# Fitting a minibinder to a Bacteroides AhpC/TSA protein

How does a small protein cover an oily surface while accommodating the charges around it? That is the problem posed by this site on an AhpC/TSA family antioxidant protein from Bacteroides, where aromatic and aliphatic side chains lie among polar ones.

The target sequence: MGKKKDEEEQRRHMQQEKFIDIELITPEGERKWLSEYVGHSKFLFIDFWASWCGPCIADIPKIKQVYEKYKDKGLEVLSISMDYSNKSWAIAMDKVDMPWRQFVLPANSKAAELYAFEGIPHGILIDQDGKIVQASVTGFFLNIILEALLKGE

The starting binder, a 72-residue helical miniprotein: MSLKEKLKKIIEKFLENGELDFKEFMKLAVEFFKKLGPEETKKNAEEFIKIMTENSLSYQRRYMREFLSLLQ

All structures and binding effects here are computed, not measured.

Initially, binder F33, F48, I51, Y63, F67 and L70 cover a hydrophobic patch formed by target F140, F141, I144 and I145. Nearby, binder E66 hydrogen-bonds to target T138. Each trial mutates the current lead, beginning with this design.

## L36Q, F67N, L70I and Q72M

Do these mutations weaken or strengthen the binder's grip? They greatly weaken the predicted grip, and no reliable pose emerges. The original residues touch target A148, F141, I145 and R12, respectively. Making two hydrophobic contacts polar is plausibly costly, but the four effects cannot be separated.

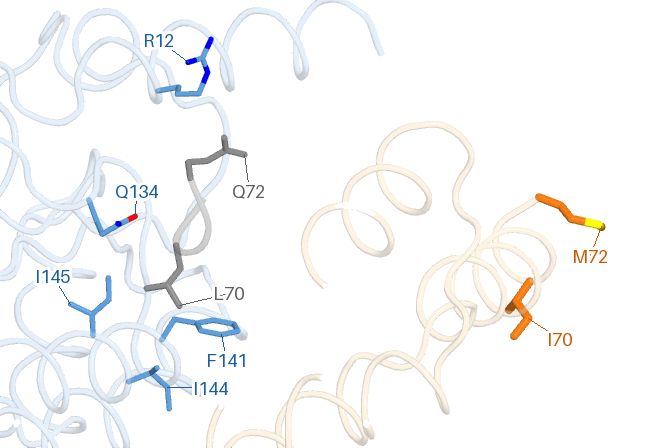
L70I and Q72M, overlaid on the earlier pose near target R12, F141 and I145, with old side chains gray, new ones orange and target residues blue. In every panel, a dashed line is a polar contact in that particular model; some don't hold up in repeat predictions, and the text doesn't count them.

## S69L

Is the effect of S69L on affinity positive, negative or null? Strongly positive, by prediction. The serine, in helix 4, hydrogen-bonds to target Q15 and Q134. Leucine gives up those bonds and rests against target R12, Q15, A135 and S136. Even polar residues offer carbon surfaces, and covering them apparently outweighs two bonds that water could also supply. This variant becomes the current lead.

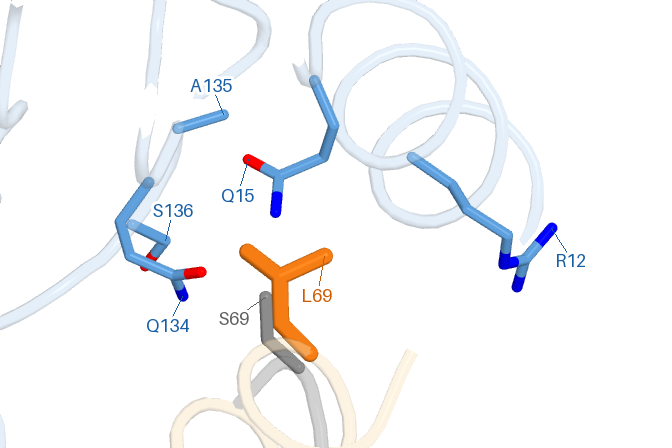
S69L among target R12, Q15, Q134, A135 and S136.

## F67Y

Does F67Y leave affinity intact? No, predicted affinity drops sharply. Both rings, in helix 4, touch target F141, but contacts elsewhere shift: binder F33 leaves target F140, while binder Y59, R62 and Y63 reach it. The added hydroxyl may fit poorly in these oily surroundings and displace the binder.

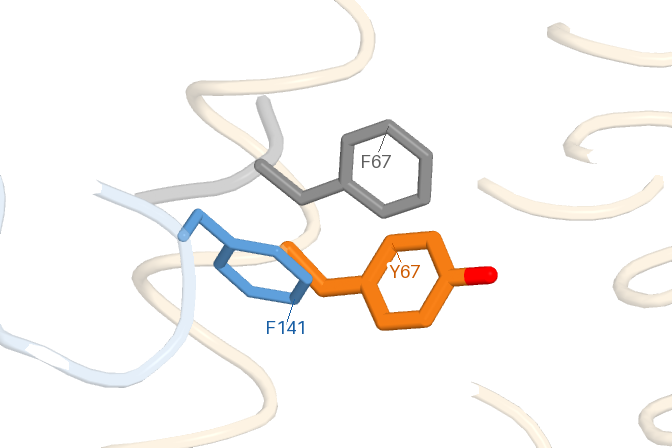
F67Y beside target F141.

## E24K

Does E24K loosen or tighten the grip? It loosens it in the model. Neither side chain at this helix 2 position makes steady contact with the target, so the contacts offer no explanation. Reversing the charge might affect the binder's own fold or its longer-range electrostatics.

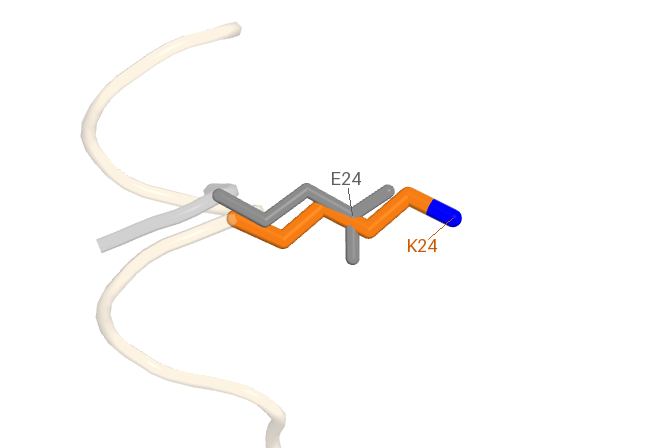
E24K, with no target residue close enough to draw.

## L71A

Is the effect of L71A positive, negative or null? The computed effect on affinity is strongly negative. Neither residue touches the target steadily, yet binder F33 moves from target F140 to F141, and binder L36 from target A148 to I144. Perhaps this helix 4 leucine braces the bundle, holding other side chains in place.

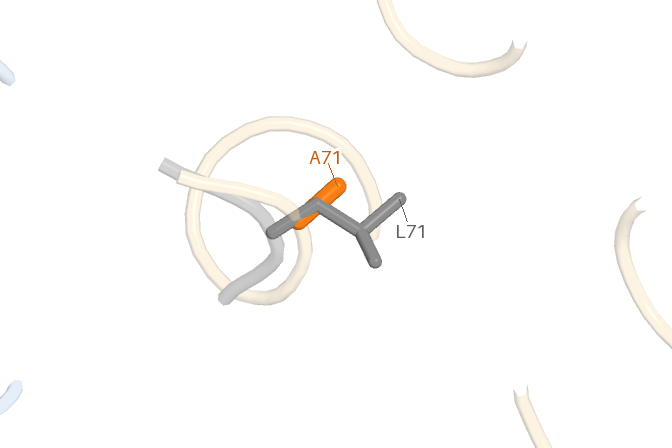
L71A, with no target residue within drawing range.

## F48R, R62A, E66L and L70S

Does affinity survive these mutations intact? No, predicted affinity falls steeply, and the binder takes a different pose. In helix 3, arginine 48 forms a salt bridge with target D59 but loses the phenylalanine's contact with F141. Leucine 66 cannot hydrogen-bond to target T138, serine 70 no longer reaches I145, and alanine 62 only grazes the surface. The new salt bridge seems poor compensation.

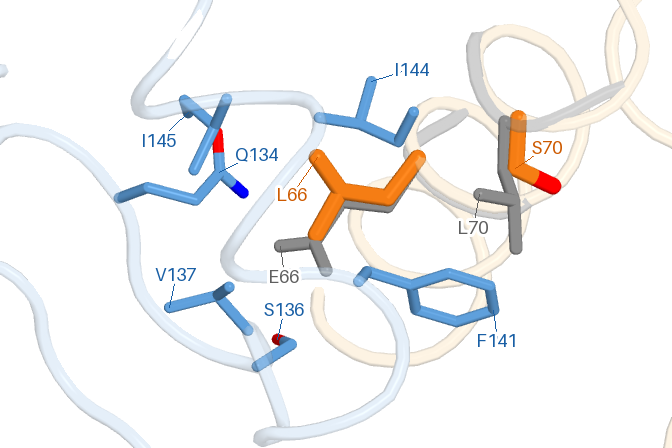
E66L and L70S near target V137, F141 and I145, with the old binder overlaid on the new pose.

## N44D, F48K, Y59F and L69N

Do these mutations strengthen or weaken the grip? They weaken it greatly in the prediction, leaving the pose uncertain. Aspartate would face target E147, to which binder N44 hydrogen-bonds, and lysine replaces a ring lying on target F140 and F141. Binder L69 also turns polar, while position 59, beside target P55, loses a hydroxyl. Several suspects share the blame.

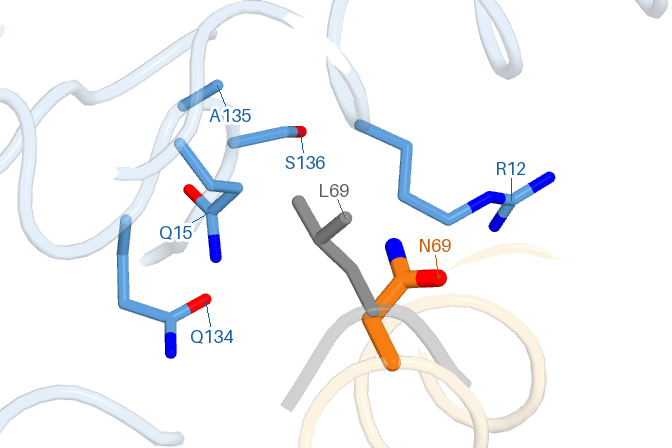
L69N near target R12, Q15, A135 and S136.

## E12R, P38I, N44Q and Y59T

Is their combined effect on affinity positive, negative or null? The model finds it positive. Loop residue 38 has no steady contact as proline, but as isoleucine it lies against target I144, E147 and A148. The backbone of neighbouring binder E39 gains a hydrogen bond to target E147, while binder E40, an acid near that acid, moves away.

Glutamine 44 preserves the asparagine's contacts with target I144 and E147. The binder's new R12 only brushes target E8, and T59 retains little contact with target P55. The loop offers an attractive explanation, but no mutation is tested alone. All four join S69L in the current lead.

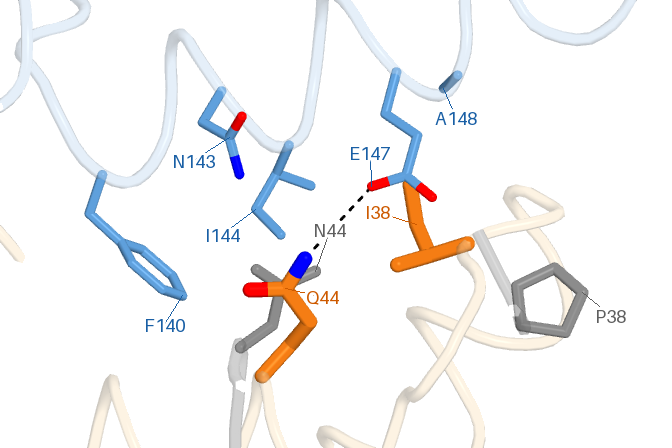
N44Q and P38I near target I144, E147 and A148.

## R12H, F48A, Y63W and L70N

Do these mutations preserve affinity? No, computed affinity drops sharply, with no dependable pose. Binder R12 is peripheral, but F48, Y63 and L70 all touch target F141. Shrinking one, enlarging another and making the third polar probably spoils the fit around that ring.

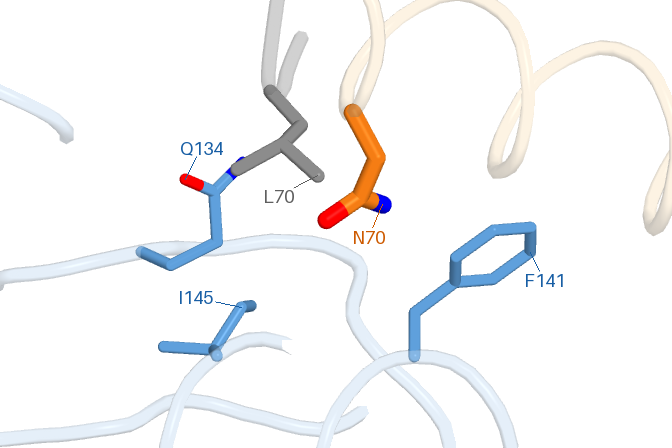
L70N near target Q134, F141 and I145.

## E47Y, E66Y, L69Q and L70S

Do these mutations loosen or tighten the grip? The modelled grip is far looser, and the binder cannot be placed reliably. They remove the acid that pairs with target K62, the acid that bonds to target T138, and the leucines lying on target A135 and I145. Both polar anchoring and hydrophobic cover presumably suffer.

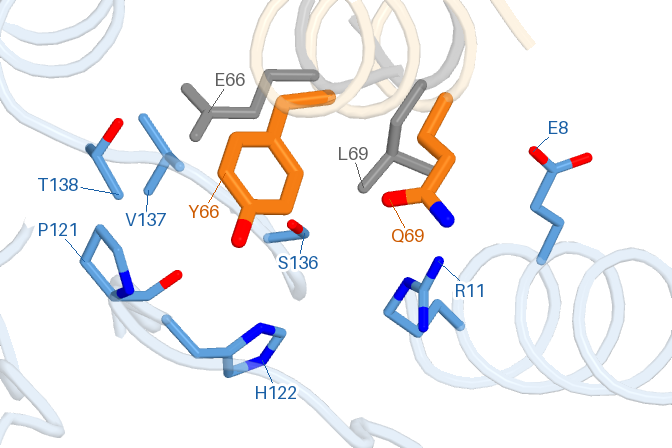
E66Y and L69Q, overlaid on the earlier pose near target S136, V137 and T138.

## L36F, I38Y, F48L and R65H

Is the effect on affinity positive, negative or null here? Strongly negative, the model says. Leucine 48 still touches target F140 and F141, and phenylalanine 36, like its predecessor, is marginal. Tyrosine 38 adds a hydrogen bond to the backbone of target I144, but binder E39 loses its bond to target E147. Histidine 65 trades a salt bridge with target E8 for a hydrogen bond. Similar contacts may conceal a poorer fit.

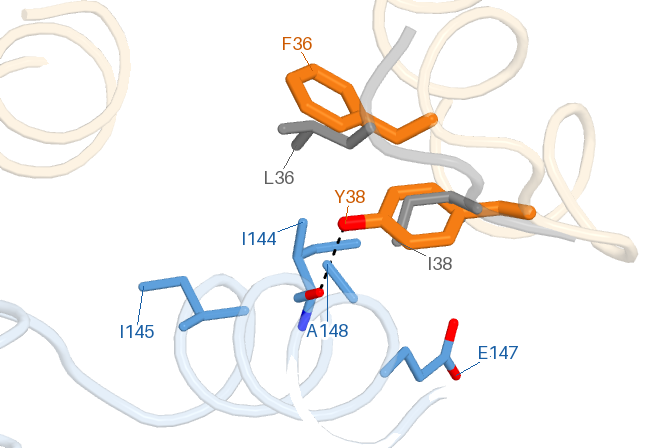
I38Y and L36F near target I144, E147 and A148.

## Q44L, E66F, L70Y and Q72L

Does this set leave affinity intact? No, predicted affinity plunges, and the pose is unresolved. Positions 44 and 66 lose the groups that hydrogen-bond to target E147 and T138. A bulkier ring replaces the leucine on target F141 and I145, and leucine replaces the glutamine against target R12. Extra hydrophobicity alone appears insufficient.

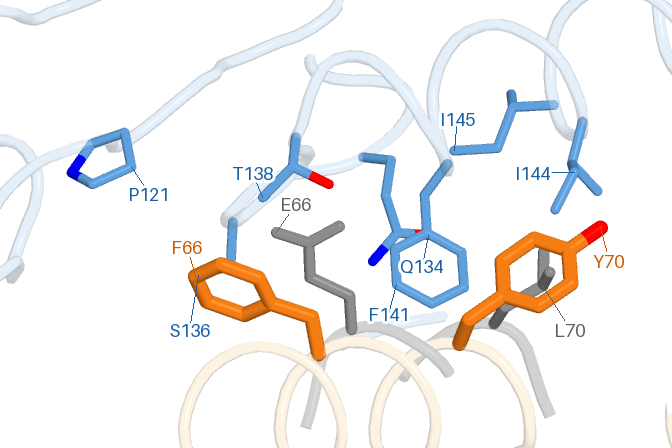
E66F and L70Y near target T138, F141 and I145.

## G37A, E47Y, E66R and L69F

Do these mutations weaken or strengthen the grip? They are expected to weaken it greatly, and no convincing pose appears. The binder again loses the acids that engage target K62 and T138. Phenylalanine may crowd the leucine's site by target A135, and alanine may stiffen the loop near target K151, though neither is tested separately.

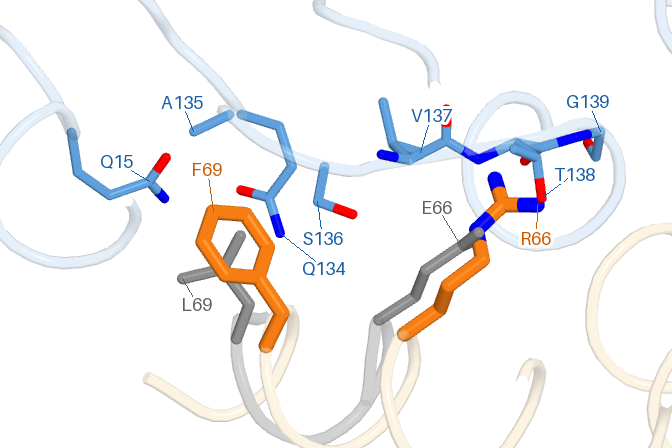
E66R and L69F, overlaid on the earlier pose near target Q15, A135 and T138.

## L70I

Is the effect of L70I positive, negative or null? Essentially null for predicted affinity. Isoleucine keeps the leucine's contacts with target F141 and I145, with small shifts at binder E66 and L69. Either aliphatic shape seems to serve, suggesting that its companions caused the loss in the first trial. The current lead keeps leucine.

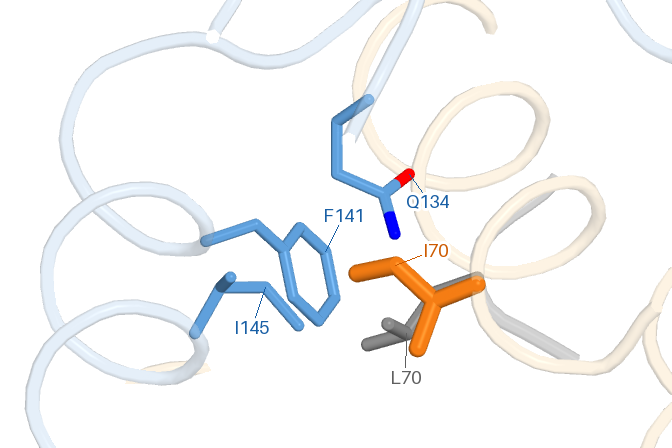
L70I beside target Q134, F141 and I145.

## L36E, I38R, T59F and L69Q

Is affinity intact after these mutations? No, it falls far in the prediction, without a trustworthy pose. Charges replace two aliphatic residues near target I144 and A148, glutamine replaces the leucine against target A135, and a ring returns near target P55. Lost hydrophobic cover is a likely cause.

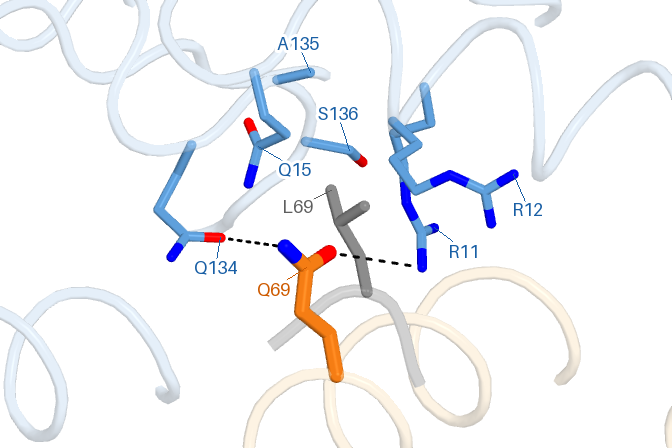
L69Q near target R12, Q15, A135 and S136.

## I38V, Q44N, R62G and E66Q

Do these mutations tighten or loosen the grip? They loosen the predicted grip. Valine 38 no longer reaches target A148, asparagine 44 here misses the hydrogen bond to E147, and glycine 62 gives up the arginine's contact with P121 and bond to T138. Glutamine 66 keeps all of the glutamate's contacts, so the cost may lie in the three shortened side chains.

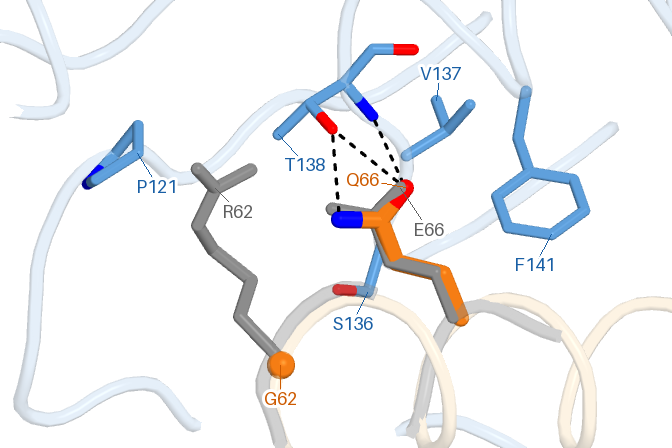
E66Q and R62G near target P121, V137, T138 and F141.

## What this target wants from a binder

The best design carries E12R, P38I, N44Q, Y59T and S69L. It has a confidently modelled interface and is predicted to bind far better than the start.

Its sequence: MSLKEKLKKIIRKFLENGELDFKEFMKLAVEFFKKLGIEETKKQAEEFIKIMTENSLSTQRRYMREFLLLLQ

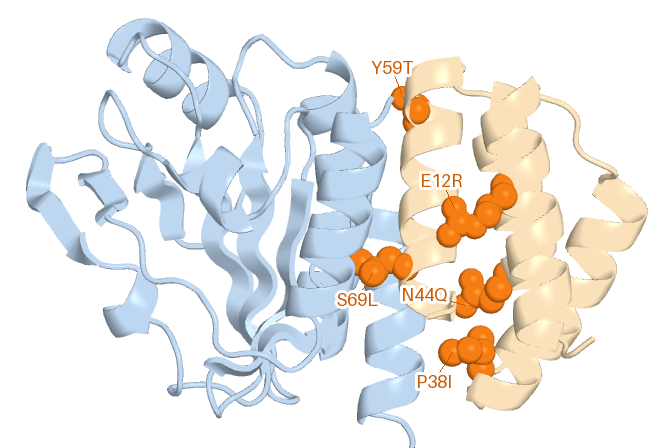
The final complex, with the target pale blue, the binder pale orange and side chains that differ from the start as orange spheres.

The predictions favor hydrophobic cover over target F140, F141, I144 and I145, supplied by binder F33, F48, I51, Y63, F67 and leucine or isoleucine at 70. Leucine at 69 extends that cover toward target A135 and is the one gain traced to a single mutation. Isoleucine at 38 appears to extend it toward target A148.

Around this patch, the favored design matches polar partners: binder Q44 and the E39 backbone with target E147, binder E47 with target K62, binder R65 with target E8, and binder R62 and E66 with target T138. Support for these comes only from the modelled contacts and grouped mutations.

The predictions disfavor tyrosine at 67, and combinations that put polar residues on the oily patch or strip away its bordering hydrogen bonds. They also favor keeping binder E24 and L71, although neither makes steady contact with the target.